Scientist: The target is an acyl carrier protein from Actinomycetes.

Target sequence: MPEVDEIESVVREAVGKALRTTVDDWPVDRPLSEVPDGLFDSLAKLETVGLIERALATGPLAMDDAAAEFGTIASITSWVAGRT

Starting nanobody, numbered sequentially along the chain: QVQLQESGGGLVQPGGSLRLSCAASGSTSSIYRMGWYRQVPGKERELVATIASGGSTKFADSARGRFTISRGNAKNTVYLQMNNLKPEDTAVYYCWSFSFYFFGDDTWGQGTQVTVSS

Here is the predicted structure of the unmutated complex.
């Protein structure tokens, strides 16, 4: 099973790729809704999930259950951890 | 771009062992996870084992306890040690890698045949 630190690192990489930037300095509890210009939208969330699925070799994750969990890096990390 | 080259397949009797190797070349610094899938004709490819750059591993249930996966320190090489092989392990084994390059990139090797037969 992957460690939580590995999962967080994958989440940060996936979010950063979906946003075309880095989120290495983004606090884990800071709302991703604060990303400028609404860039962390529904499409970015789908792309983020797709990257996480491949990076962790999880198979499909249940995206519809994830809508409430995609508020922060911490909540995405917890959501992924519960499914791996 | 990444290229993958498998080796080590072949014919082995039940209970025997094989070691598969996969060497990655090209743009390898962005590879996050490497490993092995296998495919029996007429069926979908299935995961066998993978290893992340940080060392965490994942195995299919059918491989757990019999197979181990490791990577070489001197090169971008991943090894699959397969012990106590059974006829149902007969398949084409594909090396696979995932990188965060671009928007996520999966690369597949050409495959190496493993045949377990008495």
């Amino acid at each position: 099973m992957p460690e939580v630190d590995e999962i967080e690192s994958v989440v940060r990489e996936a979010v950063g790729k979906a946003l075309r930037t880095t989120v290495d300095d983004w606090p884990v509890d800071r709302p991703l809704s604060e990303v400028p210009d609404g860039l962390f939208d529904s499409l970015a969330k789908l792309e983020t999930v797709g990257l996480i699925e491949r990076a962790l070799a999880t198979g499909p994750l249940a995206m519809d259950d994830a809508a409430a969990e995609f508020g922060t890096i911490a909540s995405i990390t917890s959501w992924v951890a519960g499914r791996t | 771009q990444v290229q993958l080259q498998e080796s080590g397949g072949g014919l082995v009797q039940p209970g025997g062992s094989l070691r598969l190797s996969c060497a990655a070349s090209g743009s390898t610094s962005s590879i996050y996870r490497m490993g092995w899938y296998r495919q029996v004709p007429g069926k979908e490819r299935e995961l066998v084992a993978t290893i992340a750059s940080g060392g965490s591993t994942k195995f299919a249930d059918s491989a757990r306890g019999r197979f181990t996966i490791s990577r070489g320190n001197a090169k971008n090489t991943v090894y699959l040690q397969m012990n106590n092989l059974k006829p149902e392990d007969t398949a084409v084994y594909y090396c696979w890698s995932f990188s965060f390059y671009f928007f996520g990139d999966d690369t597949w090797g050409q495959g190496t045949q493993v045949t377990v037969s008495s």

Colleague: Every structure and binding effect here is computed rather than measured.

Scientist: The first round swaps the binder's Phe102 to Pro, in CDR3. Is that a predicted gain, loss or neutral change?

Colleague: A gain, so it is kept. Phe102 only grazes the target's Lys17, whereas Pro102 hydrogen-bonds to it through the backbone. The binder's Tyr101 and Trp96 also reach target Glu13 and Arg54, though its Phe100 and Phe103 give up some contacts. Proline may stiffen the loop into a useful shape.

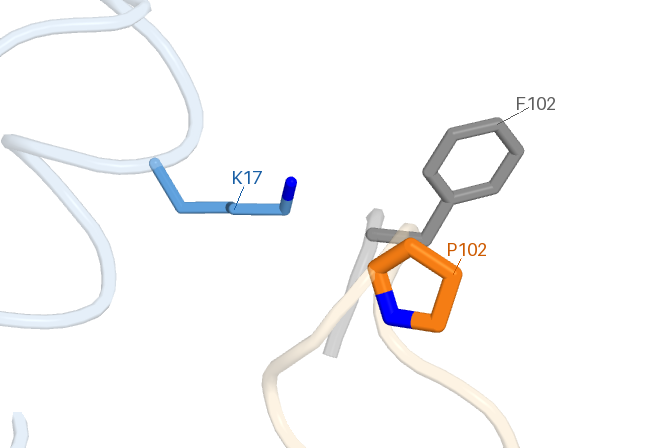
Phe102 to Pro near target Lys17, with the old side chain gray, the new one orange and target residues blue. Only one of the repeated predictions is pictured each time, with dashes for its possible hydrogen bonds; the discussion ignores those that don't recur across predictions.

Scientist: Does swapping neighboring Tyr101 to Glu impair binding?

Colleague: No, predicted binding improves, and this becomes the best design so far. Tyr101 packs against and hydrogen-bonds to target Glu13. Glu101 sits near that like charge but forms a salt bridge with target Lys17. The binder's Phe100 and Phe103 pick up packing, while its Trp96 and Pro102 lose their new contacts, so the benefit may come from the loop resettling.

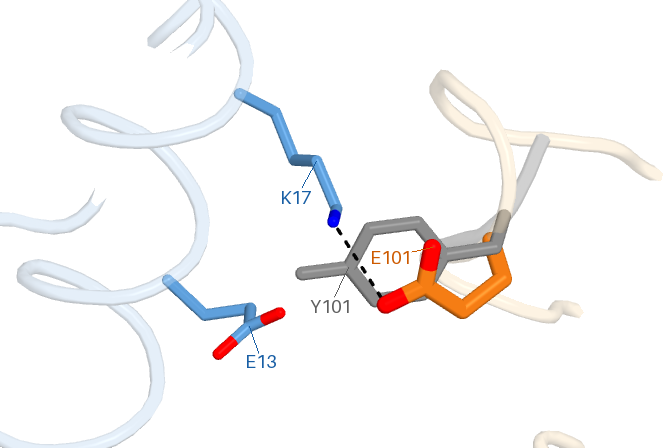
Tyr101 to Glu, with target Glu13 and Lys17.

Scientist: Do Lys58 to Thr, Phe100 to Trp, Phe103 to Tyr and Asp105 to Glu together make the association less stable?

Colleague: No, it is predicted to become more stable, and all four carry forward. Trp100 covers target Val10, Glu13, Ala14, Lys17 and Ala55, as Phe did, and its larger ring adds Leu51. Tyr103 still lies against target Arg20, and Glu105 stays marginal to target Arg54. In CDR2, Thr58 largely gives up lysine's contact with target Ala57, which binder Thr50 now meets. No single swap can take the credit.

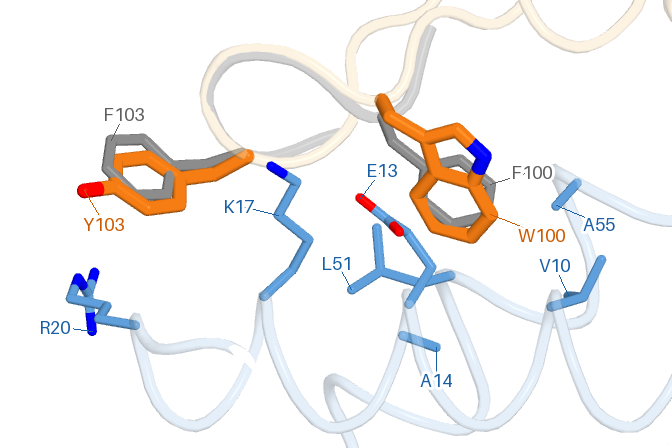
Phe100 to Trp and Phe103 to Tyr, with target Val10, Glu13, Ala14, Lys17, Arg20, Leu51 and Ala55.

Scientist: How would you label Asp106 to Leu in CDR3?

Colleague: A large predicted loss, with no reliable model of the complex. Asp106 forms a salt bridge with target Arg54. Leucine is similar in size but uncharged, which suggests that the charge pairing matters.

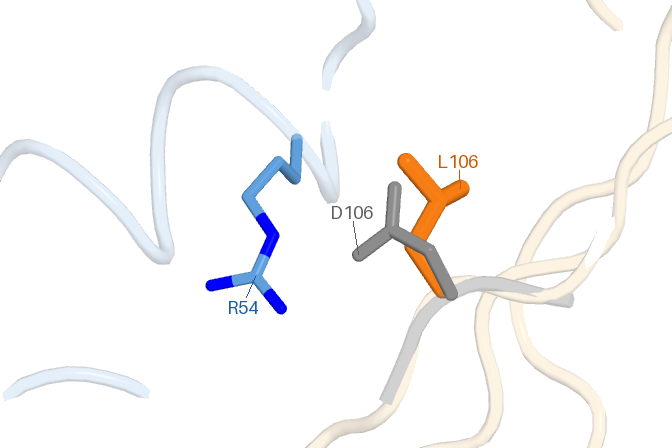
Asp106 to Leu overlaid on the earlier pose, with target Arg54.

Scientist: Is binding impaired by combining Tyr32 to Phe, Thr50 to Ile, Phe98 to Val and Tyr103 to Arg?

Colleague: Yes, severely in the prediction, and the binder finds no convincing placement. In CDR1, Phe32 lacks the hydroxyl that can bond to target Glu6. Val98 shrinks a side chain resting on target Leu51, Arg54 and Ala55. Arg103 would put positive charge near target Arg20, and Ile50 adds bulk by target Ala57. Any of these could contribute.

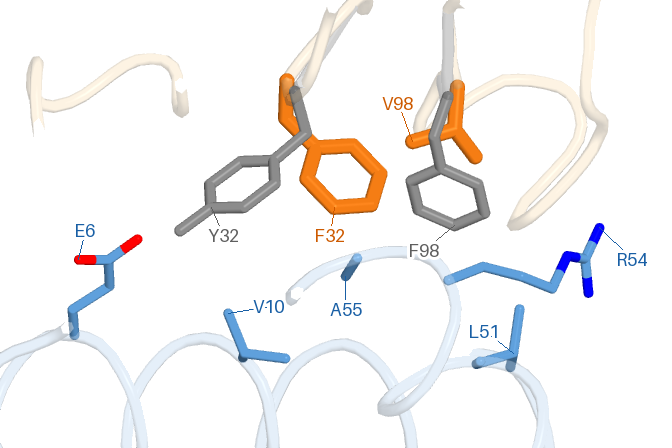
Tyr32 to Phe and Phe98 to Val overlaid on the earlier pose, with target Glu6, Val10, Leu51, Arg54 and Ala55.

Scientist: Take Thr50 to Ile with Ser56 to Thr, Phe98 to Gly and Gly104 to Ser. Is the association less stable?

Colleague: Yes, much less by prediction, and no trustworthy pose emerges. Gly98 removes the ring from the target's Leu51 and Ala55 patch, a plausible cause. But Ser56 in CDR2 bonds to target Glu6, Gly104's backbone bonds to target Arg54, and Thr50 meets target Ala57, so the blame can't be assigned.

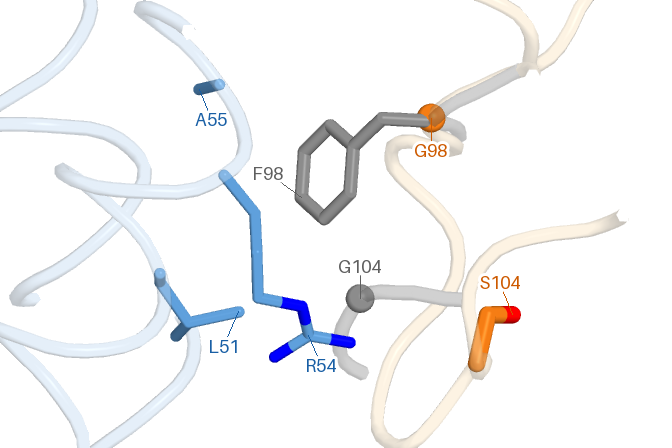
Phe98 to Gly and Gly104 to Ser overlaid on the earlier pose, with target Leu51, Arg54 and Ala55.

Scientist: Gly104 to Leu alone: gain, loss or neutral?

Colleague: A large computed loss. Leucine packs against target Lys17 and Leu51, but the backbone bond to target Arg54 disappears. Binder Phe98 also loses Leu51, and Tyr103 leaves target Arg20. A side chain here seems to displace its neighbors.

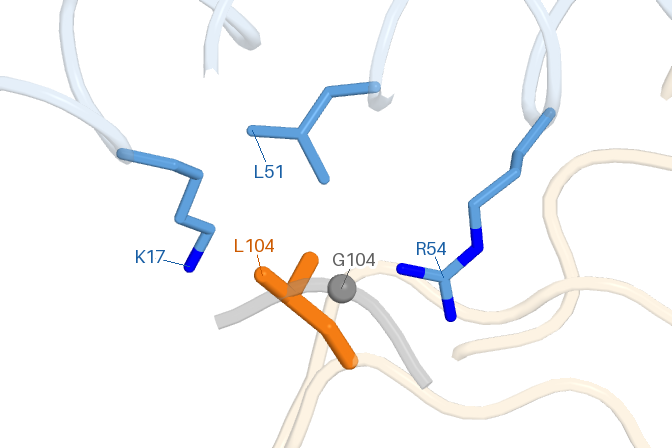
Gly104 to Leu, with target Lys17, Leu51 and Arg54.

Scientist: Does Glu105 to Pro, next along the loop, impair binding?

Colleague: Yes, predicted binding is badly impaired. Either residue only brushes target Arg54, so direct contacts don't explain it. Binder Tyr103 loses target Arg20, and binder Arg33 loses its packing against target Ala55. Proline may force an unsuitable backbone shape here.

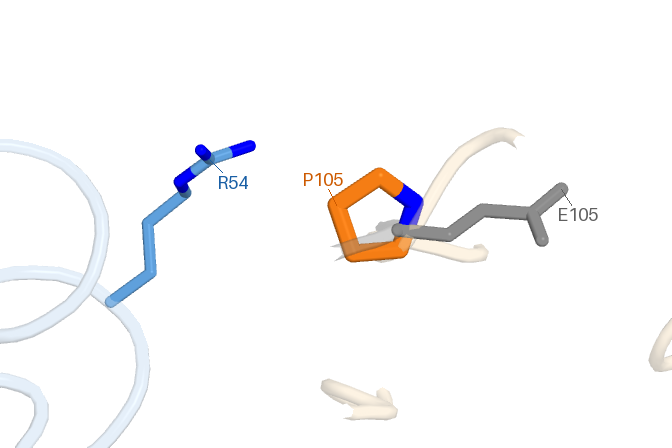
Glu105 to Pro, with target Arg54.

Scientist: Do Ser56 to Glu, Phe98 to Ile, Tyr103 to Ile and Glu105 to Asp destabilize the association?

Colleague: Yes, it is expected to be far less stable, with no dependable pose. Glu56 replaces a hydrogen bond partner of target Glu6 with a like charge. The isoleucines remove flat rings from target Leu51 and Arg20, while Asp105 shortens a peripheral side chain. Their effects can't be separated.

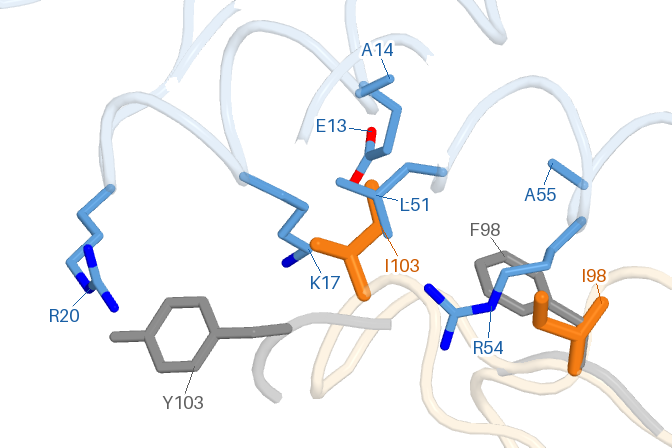
Phe98 to Ile and Tyr103 to Ile overlaid on the earlier pose, with target Glu13, Ala14, Lys17, Arg20, Leu51, Arg54 and Ala55.

Scientist: What label does reverting Glu101 to Tyr get?

Colleague: Neutral in the prediction, so Glu stays. The salt bridge to target Lys17 goes, but so does the like charge beside target Glu13, and binder Pro102 regains its backbone bond to Lys17. Tyr101 itself makes no lasting contact. Glutamate's earlier advantage apparently depends on the surrounding residues.

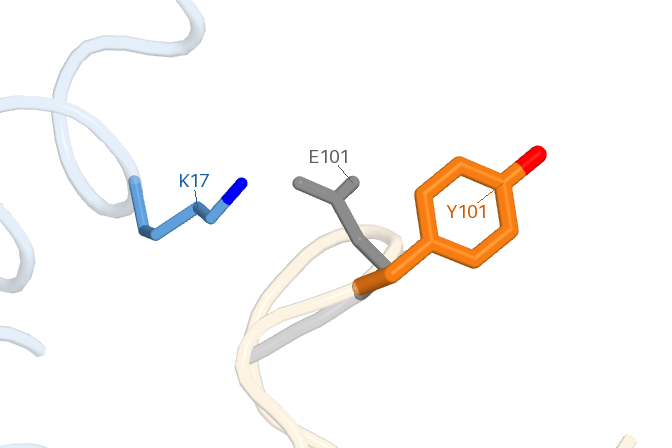
Glu101 to Tyr, with target Lys17.

Scientist: Is binding impaired by Tyr103 to Thr?

Colleague: No, predicted binding is left intact, though without an improvement Tyr stays. Threonine gives up the packing against target Arg20 and only skims target Lys17 and Leu51. That ring contact looks dispensable.

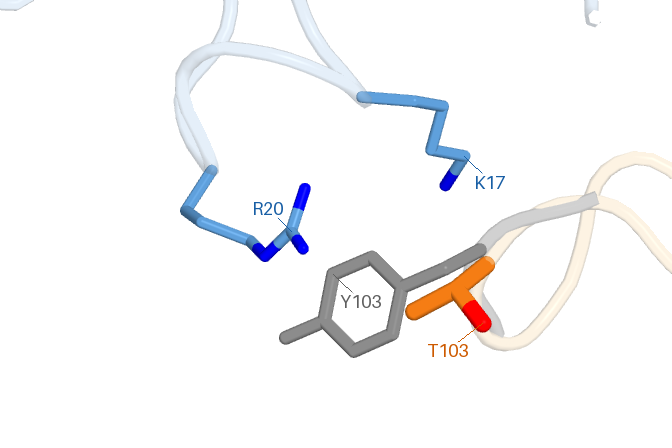
Tyr103 to Thr, with target Lys17 and Arg20.

Scientist: Does Ser99 to Asp in CDR3 make the association less stable?

Colleague: No, computed stability is about the same, and Ser stays. Neither residue holds a contact with the target, so the added charge presumably has little to attract or repel.

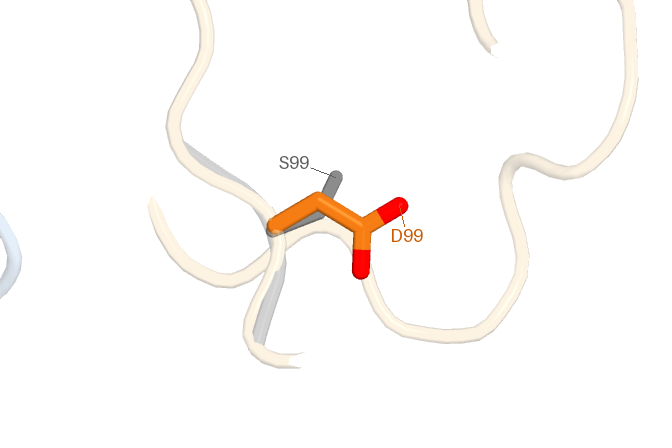
Ser99 to Asp, with no target residue near enough to draw.

Scientist: And Trp100 to Ala: gain, loss or neutral?

Colleague: A large predicted loss, leaving no credible bound arrangement. Tryptophan spans two target helices, from Val10, Glu13, Ala14 and Lys17 across to Leu51 and Ala55. Alanine's methyl group can't cover that surface, so the ring is probably a main anchor.

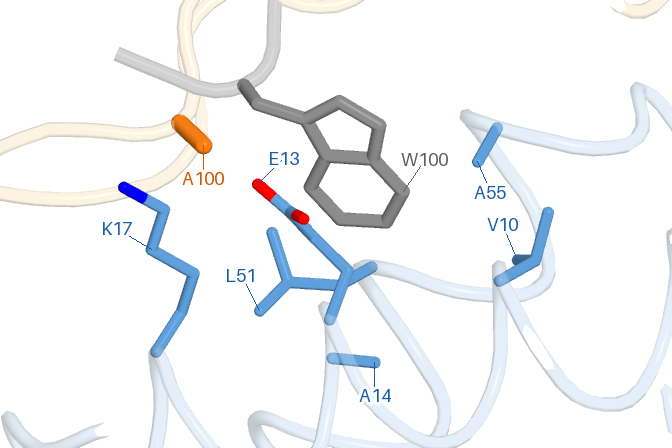
Trp100 to Ala, with target Val10, Glu13, Ala14, Lys17, Leu51 and Ala55.

Scientist: Do Thr58 to Ala, Trp100 to Phe, Tyr103 to Phe and Gly104 to Ser impair binding?

Colleague: Yes, modelled binding is weaker, though less drastically. Phe100 keeps much of tryptophan's footprint but loses target Lys17 and Leu51. Ser104 bonds to Lys17 instead of target Arg54, and binder Arg33 loses its salt bridge to target Glu6. Phe103 still meets target Arg20, and position 58 stays marginal. Several changes could share the cost.

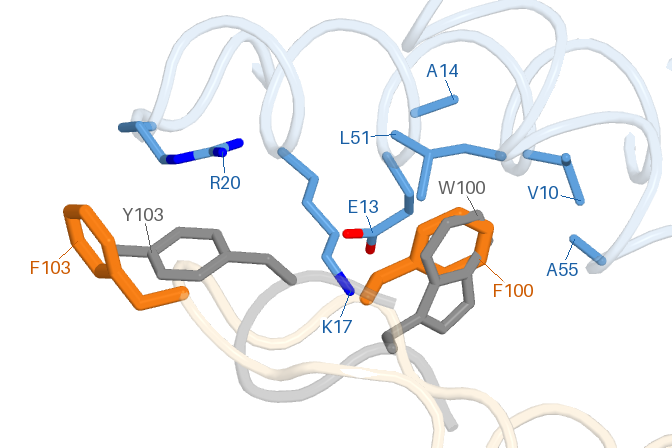
Trp100 to Phe and Tyr103 to Phe, with target Val10, Glu13, Ala14, Lys17, Arg20, Leu51 and Ala55.

Scientist: Is the association less stable with Tyr32 to Arg, Arg33 to Tyr, Thr57 to Ser and Tyr103 to Ser?

Colleague: Yes, far less stable by prediction, and the binder's placement becomes uncertain. In CDR1, Tyr32 bonds to target Glu6 and covers Val10 and Ala55, while Arg33 pairs with Glu6 and bonds to Ala55's backbone. Exchanging them keeps the charge but may misplace it. The serines also alter Thr57, whose backbone bonds to target Met1, and the ring by target Arg20, so the cause isn't isolated.

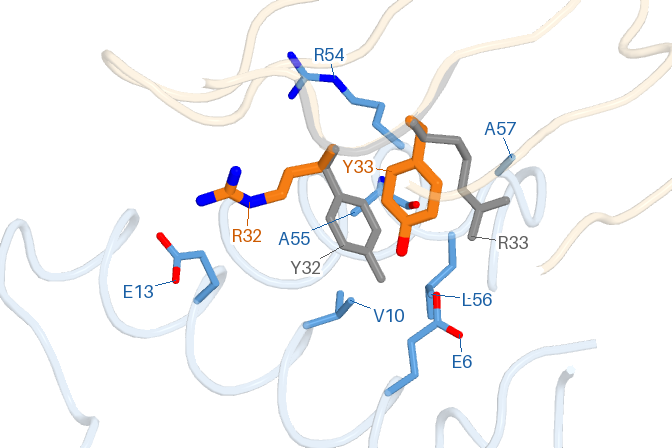
Tyr32 to Arg and Arg33 to Tyr overlaid on the earlier pose, with target Glu6, Val10, Glu13, Arg54, Ala55, Leu56 and Ala57.

Scientist: How would you label Ser56 to Arg, Phe98 to Tyr, Tyr103 to Phe and Glu105 to Asp together?

Colleague: A large predicted loss, even though Arg56 turns serine's hydrogen bond with target Glu6 into a salt bridge and reaches target Glu3. Tyr98 loses target Leu51, perhaps because its hydroxyl suits that greasy spot poorly. Phe103 keeps target Arg20, Asp105 has no lasting contact, and binder Thr50 leaves target Ala57. No one swap is shown to be responsible.

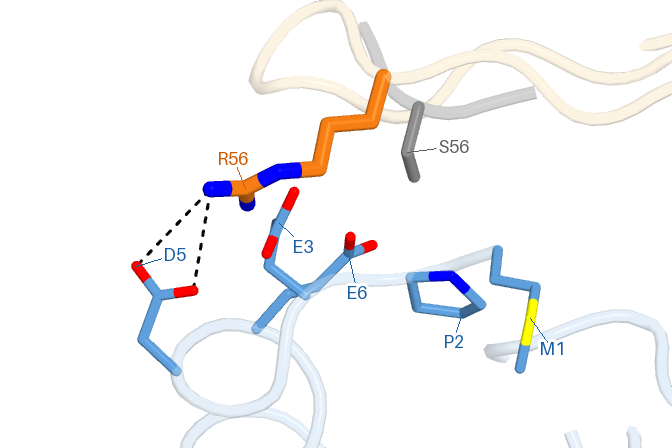
Ser56 to Arg, with target Met1, Pro2, Glu3, Asp5 and Glu6.

Scientist: Does Phe98 to His on its own impair binding?

Colleague: Yes, predicted binding drops sharply, and no reliable pose remains. Histidine is aromatic but smaller and more polar, probably a poor match for target Leu51, Ala55 and the hydrocarbon stretch of Arg54. Every variant replacing Phe98 fares much worse, and this one isolates the position.

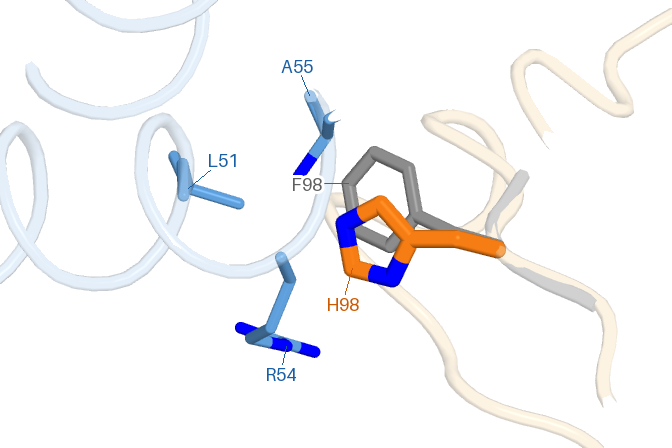
Phe98 to His overlaid on the earlier pose, with target Leu51, Arg54 and Ala55.

Scientist: Which design is best overall?

Colleague: The one from round three, carrying Thr58, Trp100, Glu101, Pro102, Tyr103 and Glu105. It is predicted to bind far better than the start, with a confidently modelled interface.

Final sequence: QVQLQESGGGLVQPGGSLRLSCAASGSTSSIYRMGWYRQVPGKERELVATIASGGSTTFADSARGRFTISRGNAKNTVYLQMNNLKPEDTAVYYCWSFSWEPYGEDTWGQGTQVTVSS

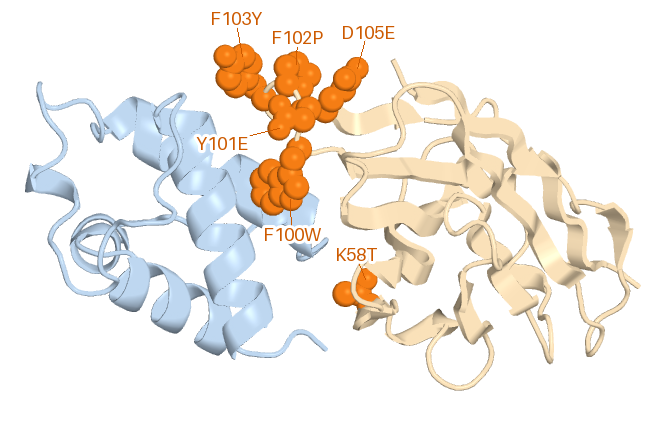
The whole final complex, with the target pale blue, the binder pale orange and side chains that differ from the start as orange spheres.

Scientist: So what does this target want from a binder?

Colleague: The predictions favor a hydrophobic aromatic center: binder Phe98 against target Leu51, Arg54 and Ala55, and a large ring at 100, Trp in the best design, spanning both helices. Beside it, they favor acidic Asp106 and the backbone of Gly104 holding target Arg54. Binder Tyr32, Arg33 and Ser56 supply hydrogen bonds and positive charge to target Glu6, though they are only changed in combinations.

Proline helps at binder position 102, while 99, 101 and 103 tolerate the single swaps tried in the best design. The predictions argue against smaller or more polar residues at 98, a tiny side chain at 100, bulk at 104, proline at 105 and a hydrophobic residue in place of the acid at 106.